Nanobody design against a DUF3574 domain-containing protein

The target is a DUF3574 domain-containing protein from an Acidobacteriota bacterium.

Target sequence: MLQPNSVKITMLFPLFANDRAPFPLETWKWWSRSIIAIGAYHEFFTRGEWEGQFEHHRCVTMILESDQQFEQVEAFLREAREKFGQQVMYLEAANVYFQLV

Starting nanobody, numbered sequentially along the chain: EVQLVESGGGLVQAGGSLRLSCAASGFTTNLFPATWYRQAPGKEREWVAAINEFGATNYADSVKGRFTISRDNSKNTVYLQMNSLKPEDTAVYYCNVEIYISRVDLEDYWGQGTQVTVSS

Modelled complex:
Amino acid sequence: MLQPNSVKITMLFPLFANDRAPFPLETWKWWSRSIIAIGAYHEFFTRGEWEGQFEHHRCVTMILESDQQFEQVEAFLREAREKFGQQVMYLEAANVYFQLV
Amino acid sequence: EVQLVESGGGLVQAGGSLRLSCAASGFTTNLFPATWYRQAPGKEREWVAAINEFGATNYADSVKGRFTISRDNSKNTVYLQMNSLKPEDTAVYYCNVEIYISRVDLEDYWGQGTQVTVSS
């Protein structure tokens, strides 16, 4: 019987600033170092529709193994909000069953 | 080592077209973000067009609808097709790419630039 045993999070990061400019290199250097320090992740690129506009994002998913990782994610997203010039950052969490076979 | 070579610049009359190329070598991946910048005499360098490693593009307002950034992964080359050129487009154009030089280290590289001159 499958019971949830893990939390999966999903985060979205904009590829371009609100004025359509690319973000500075230093933003992506900070991003890369911060995300890998939290834990293993998968990434992919998405196009979403929001309020009549298509937006491109870098999507990251992680299976969390501890409350400490979630605290790291929250701190990371608070800083990312400022670094990416966003009013809010997308965070989704779901209870999942995870197994390596 | 990573090397970038820009080409395709030159002198052209207003309303004309040019295609710039930025050929990258010295690394093993075909997927990298690239941005074209330009700098006119006495002005600060400005971004013109960007393409990420997966093909999403964006443009500065001053060139949107006239310029197109694209890439050919088989040649590790990024292009800037410039149509309907104006004297205001006169500048040295620079290619910038961002490459992981290790699992966590991201660095950028610049070409030496190619001159575009648009006469009226």
């Amino acid at each position: 019987m499958l019971q949830p045993n893990s939390v999966k999070i999903t985060m979205l990061f904009p590829l371009f600033a609100n004025d359509r400019a690319p973000f500075p290199l230093e933003t992506w250097k900070w991003w890369s170092r911060s995300i890998i320090a939290i834990g293993a992740y998968h990434e992919f690129f998405t196009r979403g529709e929001w309020e009549g506009q298509f937006e491109h994002h870098r999507c990251v998913t992680m299976i969390l193994e501890s409350d400490q990782q979630f605290e790291q994610v929250e701190a990371f997203l608070r800083e990312a909000r400022e670094k990416f010039g966003q009013q809010v950052m997308y965070l989704e969490a779901a209870n999942v069953y995870f197994q390596l076979v | 080592e990573v090397q970038l070579v820009e080409s395709g610049g030159g002198l052209v009359q207003a309303g004309g077209s040019l295609r710039l190329s930025c050929a990258a070598s010295g690394f093993t991946t075909n997927l990298f973000p690239a941005t074209w910048y330009r700098q006119a005499p006495g002005k600060e360098r400005e971004w013109v067009a960007a393409i990420n490693e997966f093909g999403a593009t964006n443009y500065a307002d001053s060139v949107k609808g006239r310029f197109t950034i694209s890439r050919d992964n088989s040649k590790n080359t990024v292009y800037l097709q410039m149509n309907s050129l104006k004297p205001e487009d006169t500048a040295v154009y620079y290619c910038n790419v961002e490459i992981y030089i290790s699992r966590v280290d991201l660095e950028d590289y610049w070409g030496q630039g190619t001159q575009v001159t648009v006469s009226s």

All structures and outcomes here come from comparing computer predictions of the complex, and none is measured.

Round 1. With serine in place of the binder's Asn58, in CDR2, predicted affinity rises. The asparagine lies against the target's Phe16 and Arg20 and hydrogen-bonds to the Arg20 backbone. Serine gives up the packing against Arg20 but keeps the bond and the Phe16 contact, while the binder's Ala50 now reaches Phe16 too. The shorter polar side chain may let CDR2 settle closer to this target loop. This design becomes the template, the running best on which further swaps are made.

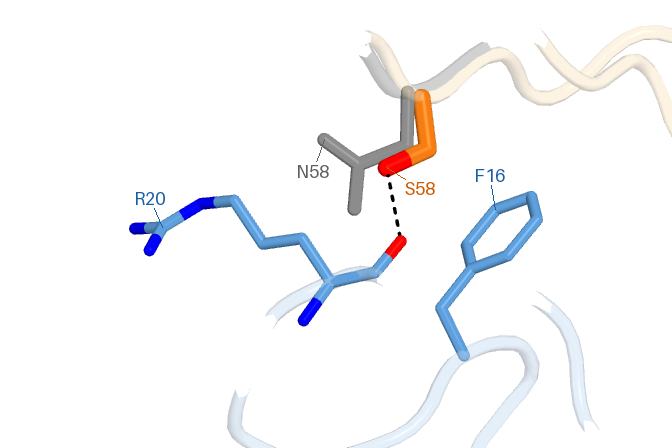
Serine in place of Asn58 beside the target's Phe16 and Arg20, with the old side chain gray, the new one orange and target residues blue. These views use one predicted model apiece and draw its polar contacts as dashes; some don't hold up in repeat predictions, and the text doesn't count them.

Round 2. Arginine in place of Ala56, also in CDR2, is heavily disfavored by the calculation. The alanine only grazes the target's Leu15 and Phe16, and the variant cannot be placed reliably on the target. Light contact need not mean spare room, and a long, charged side chain is probably hard to accommodate here.

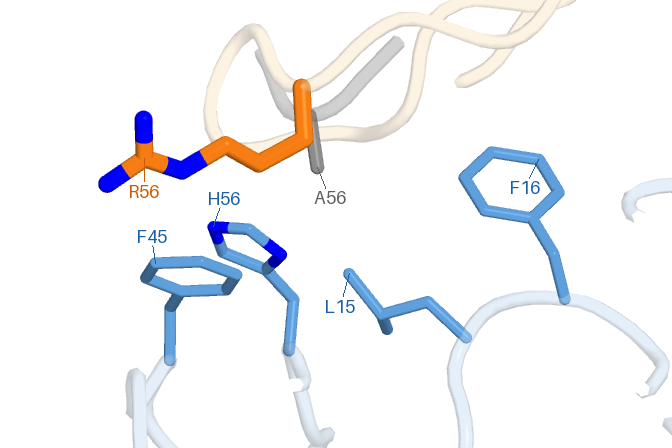
Arginine in place of Ala56, with the target's Leu15, Phe16, Phe45 and His56.

Round 3. Isoleucine in place of Thr35, in CDR1, leaves the ranking about where it is. Threonine just brushes the target's Pro22, whereas isoleucine rests against it. The added nonpolar contact brings no clear predicted benefit, and the template keeps threonine.

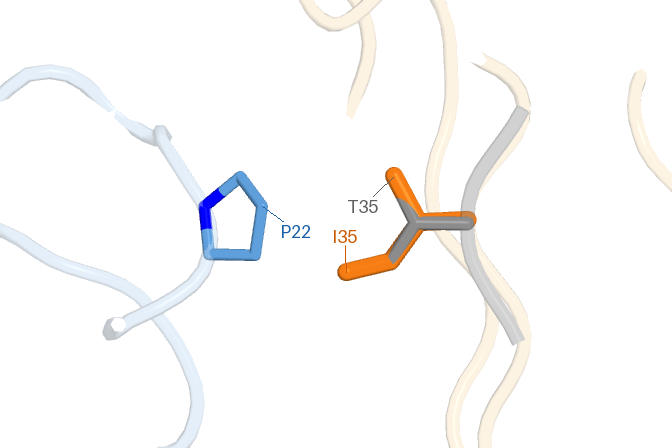
Isoleucine in place of Thr35, near the target's Pro22.

Round 4. Methionine in place of the same Thr35 ranks lower. It reaches the target's Pro22 no better than threonine does. Elsewhere, the binder's Ala50 loses its contact with the target's Phe16, although an unfavorable approach between the binder's Glu53 and the target's Glu43 also disappears. Threonine and isoleucine both branch close to the backbone, so this site may prefer that compact shape to a long, flexible chain.

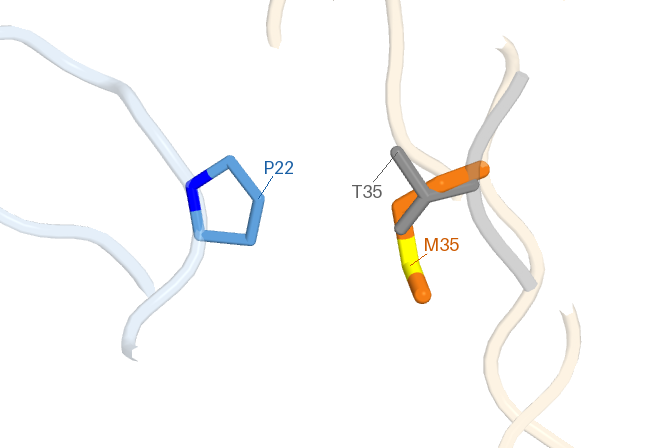
Methionine in place of Thr35, near the target's Pro22.

Round 5. Aspartate in place of Glu53, in CDR2, makes no real difference to predicted affinity. Glutamate lies on the target's Phe45 and forms a salt bridge with its Arg58, but also sits near the like-charged Glu43. The shorter aspartate only skims Phe45 and Arg58 and is no longer close to Glu43. Lost attraction and relieved repulsion may roughly cancel. Glutamate stays.

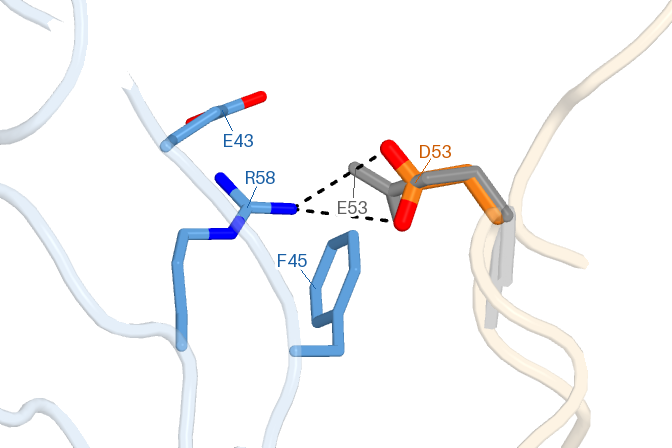
Aspartate in place of Glu53, with the target's Glu43, Phe45 and Arg58.

Round 6. Isoleucine in place of Ser58, together with threonine in place of Tyr100 in CDR3, is expected to give a much weaker binder. In the template, the serine hydrogen-bonds to the target's Arg20 backbone and touches Phe16, while the tyrosine lies against and hydrogen-bonds to the target's Ser32. The variant has no dependable pose. Isoleucine lacks a hydroxyl and threonine lacks tyrosine's reach, so either could be responsible.

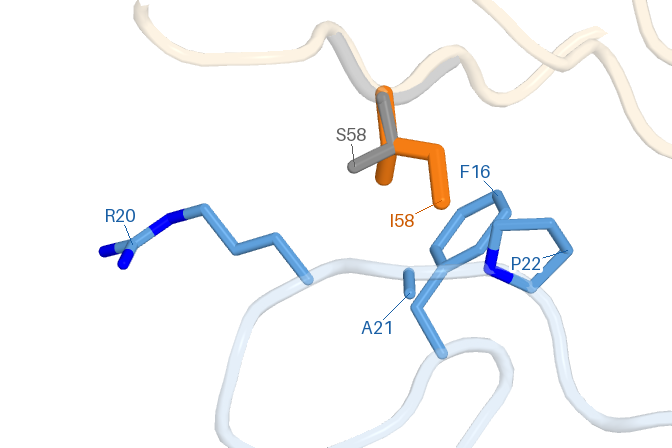
Isoleucine in place of Ser58, laid onto the template's pose, with the target's Phe16, Arg20, Ala21 and Pro22.

Round 7. Predicted affinity falls sharply with proline in place of Val104, in CDR3. Valine makes a hydrophobic contact with Ile36 on the target's helix, and with proline the binder's position becomes uncertain. Proline is also nonpolar, but it restricts the backbone and removes an amide hydrogen, which may distort the loop that faces the helix.

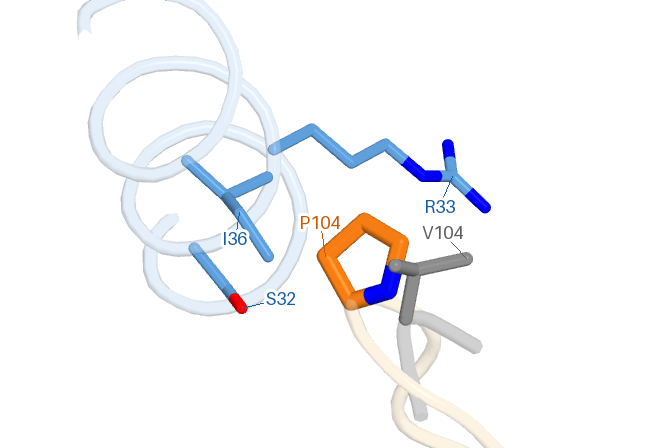
Proline in place of Val104, with the target's Ser32, Arg33 and Ile36.

Round 8. Glycine in place of Glu53 is disfavored by the calculation. The contact with the target's Phe45 and the salt bridge to its Arg58 vanish, and glycine makes no lasting contact of its own. The binder's Asn52 gains a contact with the target's Leu15, but its Tyr100 no longer rests on Ser32. Since aspartate is tolerated here, an acidic group near the target's Arg58 may help even without a close salt bridge. Glycine may also loosen the loop.

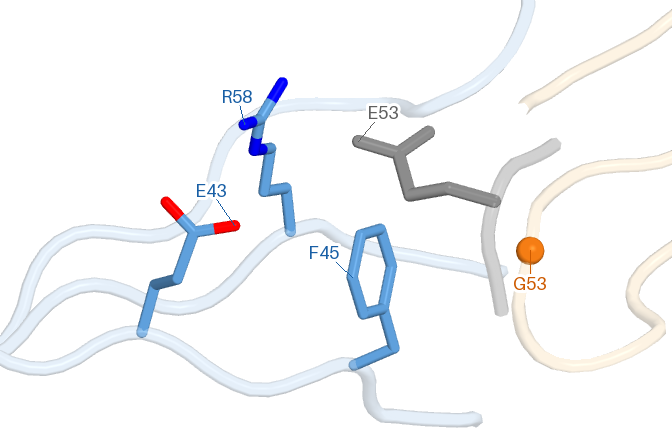
Glycine in place of Glu53, with the target's Glu43, Phe45 and Arg58.

Round 9. The design with tyrosine in place of Leu106, in CDR3, ranks far lower. Leucine nestles against the target's helical Leu25, Trp28 and Lys29, whereas the variant yields no trustworthy arrangement of the complex. A branched aliphatic side chain suits this largely nonpolar patch, and a longer, rigid ring ending in a hydroxyl probably does not fit it.

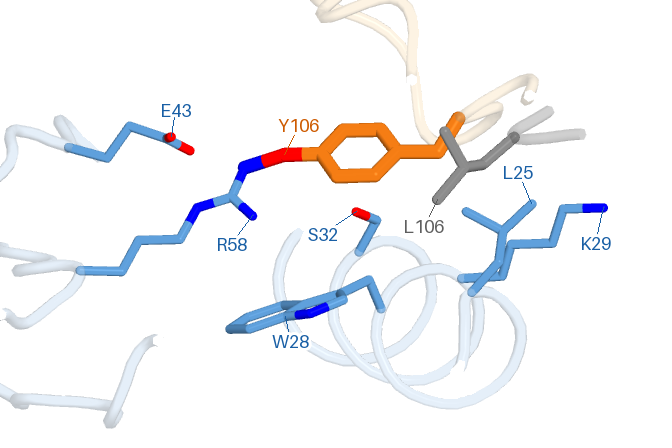
Tyrosine in place of Leu106, with the target's Leu25, Trp28, Lys29, Ser32, Glu43 and Arg58.

Round 10. With threonine in place of Asn52, in CDR2, the design is expected to be a stronger binder. Asparagine makes only glancing contact with the target's Leu15, while threonine sits against both Leu15 and Phe16. Its methyl group plausibly suits these hydrophobic residues better than a polar amide does. The binder's Glu53 is also no longer close to the target's Glu43. Thr52 joins Ser58 in the template.

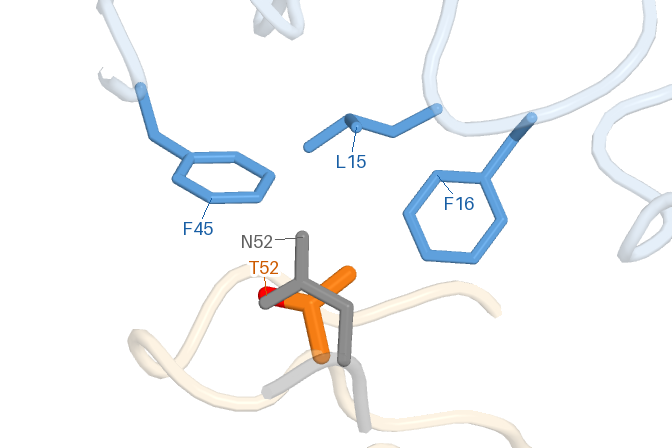
Threonine in place of Asn52, with the target's Leu15, Phe16 and Phe45.

Round 11. Lysine in place of Glu98 and asparagine in place of Leu106, both in CDR3, send predicted affinity steeply down. Both original residues touch the target's Leu25, and the leucine also meets Trp28. No reliable pose emerges for the variant. Asparagine brings a polar group to a hydrophobic patch, and lysine reverses a charge facing a helix that carries the target's Lys29, but their effects cannot be separated.

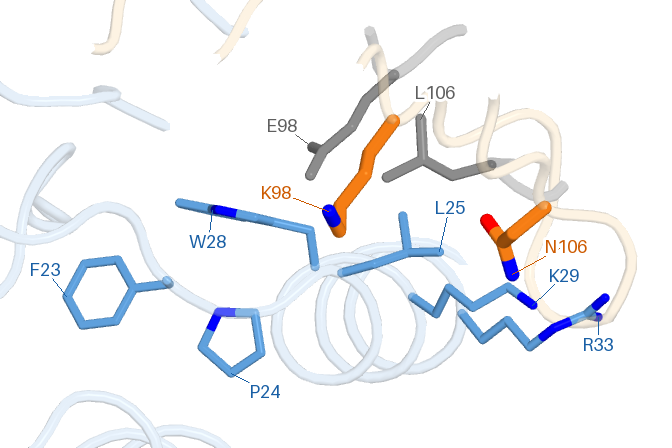
Asparagine in place of Leu106 and lysine in place of Glu98, laid onto the template's pose, with the target's Phe23, Pro24, Leu25, Trp28, Lys29 and Arg33.

Round 12. Asparagine in place of Tyr100 ranks lower. The tyrosine rests on the target's Ser32, while the smaller asparagine finds no steady partner. Other CDR3 contacts go too: the binder's Arg103 leaves the target's Ile36, and its Glu107 loses a salt bridge to the target's Lys29. The ring may therefore help hold the wider loop against the helix.

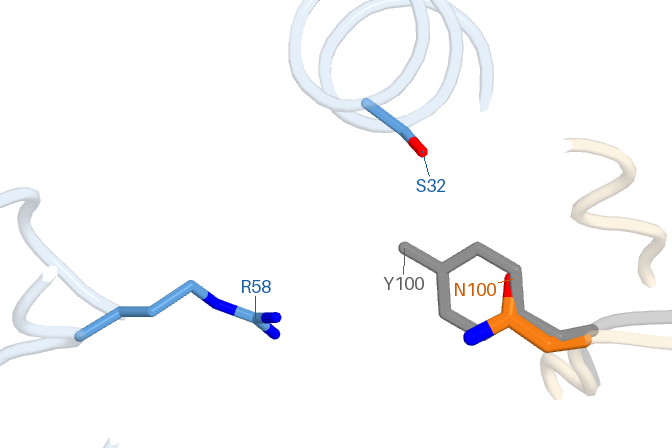
Asparagine in place of Tyr100, with the target's Ser32 and Arg58.

Round 13. Leucine in place of Glu107, in CDR3, is expected to make a far weaker binder. The salt bridge to the target's Lys29 is traded for a faint touch on Leu25. Leucine cannot pair with the lysine's charge and gains little hydrophobic contact in return, which suggests that this charge pair matters considerably.

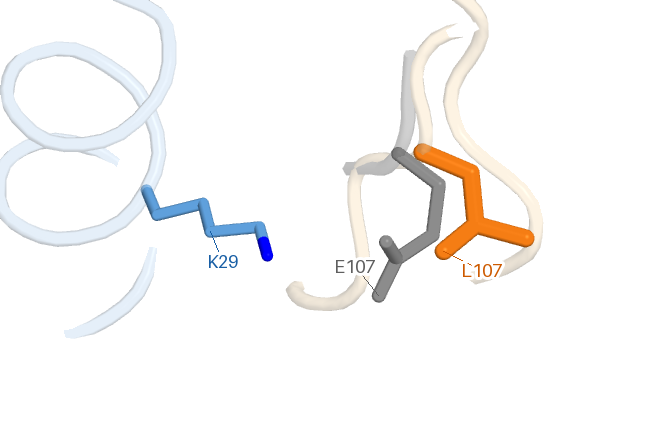
Leucine in place of Glu107, near the target's Lys29.

Round 14. The calculation strongly disfavors phenylalanine in place of Tyr100 combined with serine in place of Asp105, both in CDR3. In the template, the tyrosine contacts the target's Ser32 and the aspartate forms a salt bridge with its Arg33. The variant's placement is unresolved. It removes both a hydroxyl and a negative charge from the loop facing the helix, and either loss, or the two together, could explain the result.

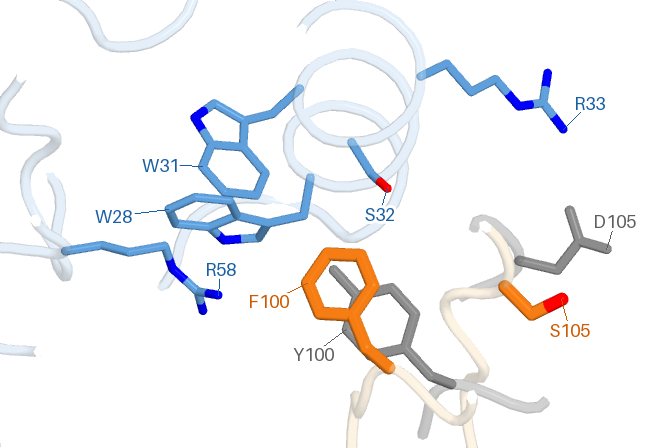
Phenylalanine in place of Tyr100 and serine in place of Asp105, with the target's Trp28, Trp31, Ser32, Arg33 and Arg58.

Round 15. Aspartate in place of Phe54, in CDR2, together with histidine in place of Glu98, is favored by the calculation. Each new residue keeps its predecessor's partner on the target, Phe45 for Asp54 and Leu25 for His98, while the binder's Asp105 loses its salt bridge to the target's Arg33. These contacts do not explain the gain. A histidine ring might suit the leucine better than a carboxylate does, but neither swap is tested alone. Both enter the template.

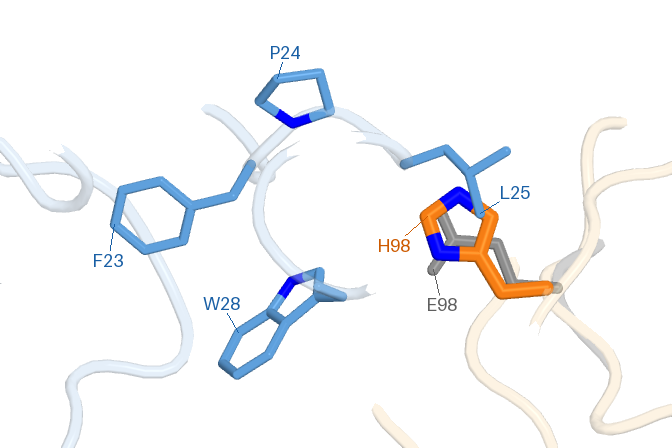
Histidine in place of Glu98, with the target's Phe23, Pro24, Leu25 and Trp28.

Round 16. With isoleucine in place of Thr57, in CDR2, predicted affinity holds about level. Threonine lightly brushes the target's Phe16 and Arg20, and isoleucine brushes only Phe16. The position appears too peripheral for extra hydrophobicity to count, and threonine stays.

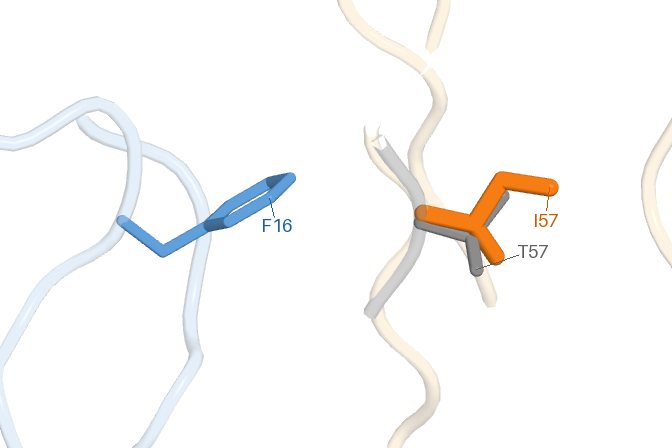
Isoleucine in place of Thr57, near the target's Phe16.

Round 17. Methionine in place of Glu53 ranks much lower. Glutamate lies against the target's Phe45 and pairs with its Arg58, while the methionine variant has no convincing pose. Methionine has similar reach but no charge. Together with the aspartate and glycine results on an earlier template, this suggests that acidity matters more than length here.

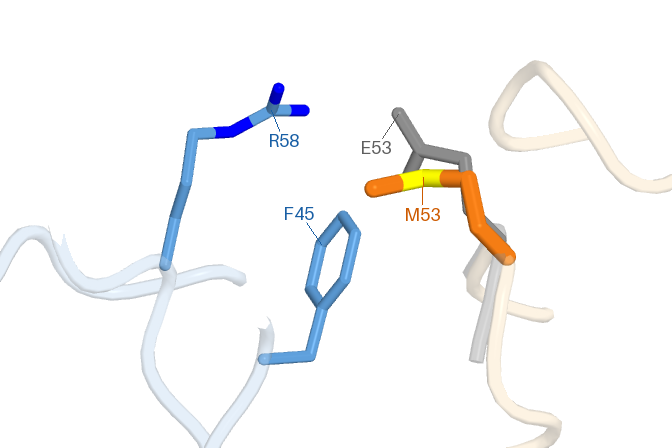
Methionine in place of Glu53, laid onto the template's pose, with the target's Phe45 and Arg58.

Round 18. Predicted affinity drops a long way with aspartate in place of Thr52 and phenylalanine in place of Leu106. The threonine sits against the target's Leu15 and Phe16. The leucine contacts its Leu25 and Trp28 and makes a backbone hydrogen bond to Lys29. The variant cannot be positioned with confidence. A charge beside hydrophobic residues and a ring where tyrosine already fared poorly are both plausible causes.

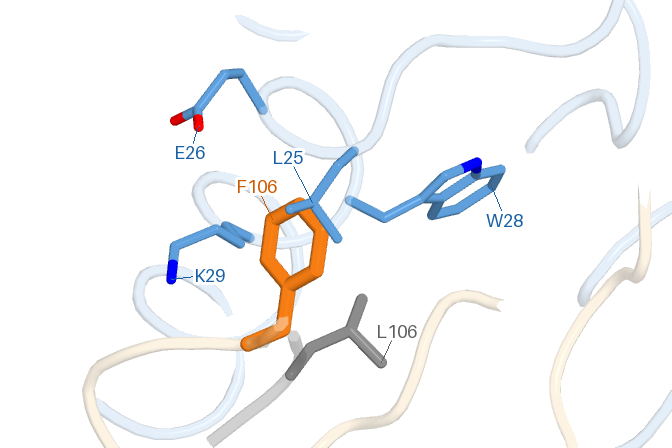
Phenylalanine in place of Leu106, laid onto the template's pose, with the target's Leu25, Glu26, Trp28 and Lys29.

The best design overall is the template from round 15, carrying Thr52, Asp54, Ser58 and His98. It ranks far higher than the starting nanobody, although its predicted interface is only moderately confident.

Final sequence: EVQLVESGGGLVQAGGSLRLSCAASGFTTNLFPATWYRQAPGKEREWVAAITEDGATSYADSVKGRFTISRDNSKNTVYLQMNSLKPEDTAVYYCNVHIYISRVDLEDYWGQGTQVTVSS

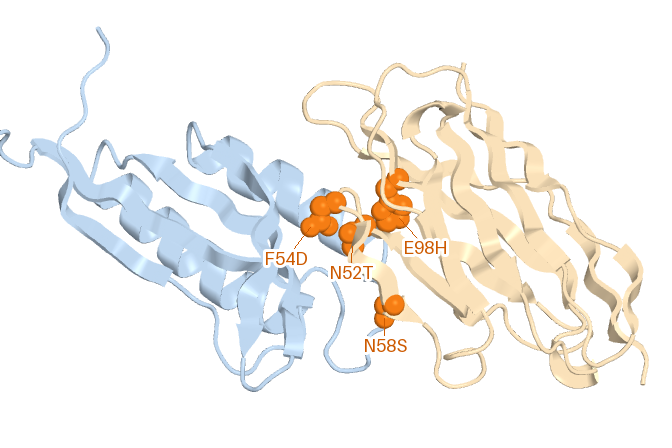
The whole final complex, with the target pale blue, the binder pale orange and side chains that differ from the start shown as orange spheres.

Against the target's loop from Leu15 to Pro22, the predictions favor compact CDR2 side chains: threonine at binder position 52 for Leu15 and Phe16, and serine at 58 for Phe16 and the Arg20 backbone. The binder's Trp47 and Ala50 also contact this loop, though neither is varied. By the target's strands, they favor an acid at binder position 53, facing Phe45 and Arg58, and alanine over arginine at 56, beside the target's His56.

Along the target's helical surface, the predictions favor keeping the binder's Leu106 on Leu25 and Trp28, Glu107 paired with Lys29, and Val104 on Ile36. Tyrosine is preferred to asparagine at binder position 100, although it is not among the final design's main contacts. The binder's His98 and Asp108 also touch Leu25, and His98 and Asp54 are supported only as a pair.

The swaps to avoid, by these predictions, are uncharged replacements at binder positions 53 and 107, methionine at 35, arginine at 56, proline at 104 and tyrosine at 106. Isoleucine at 35 or 57 is tolerated but offers no predicted gain.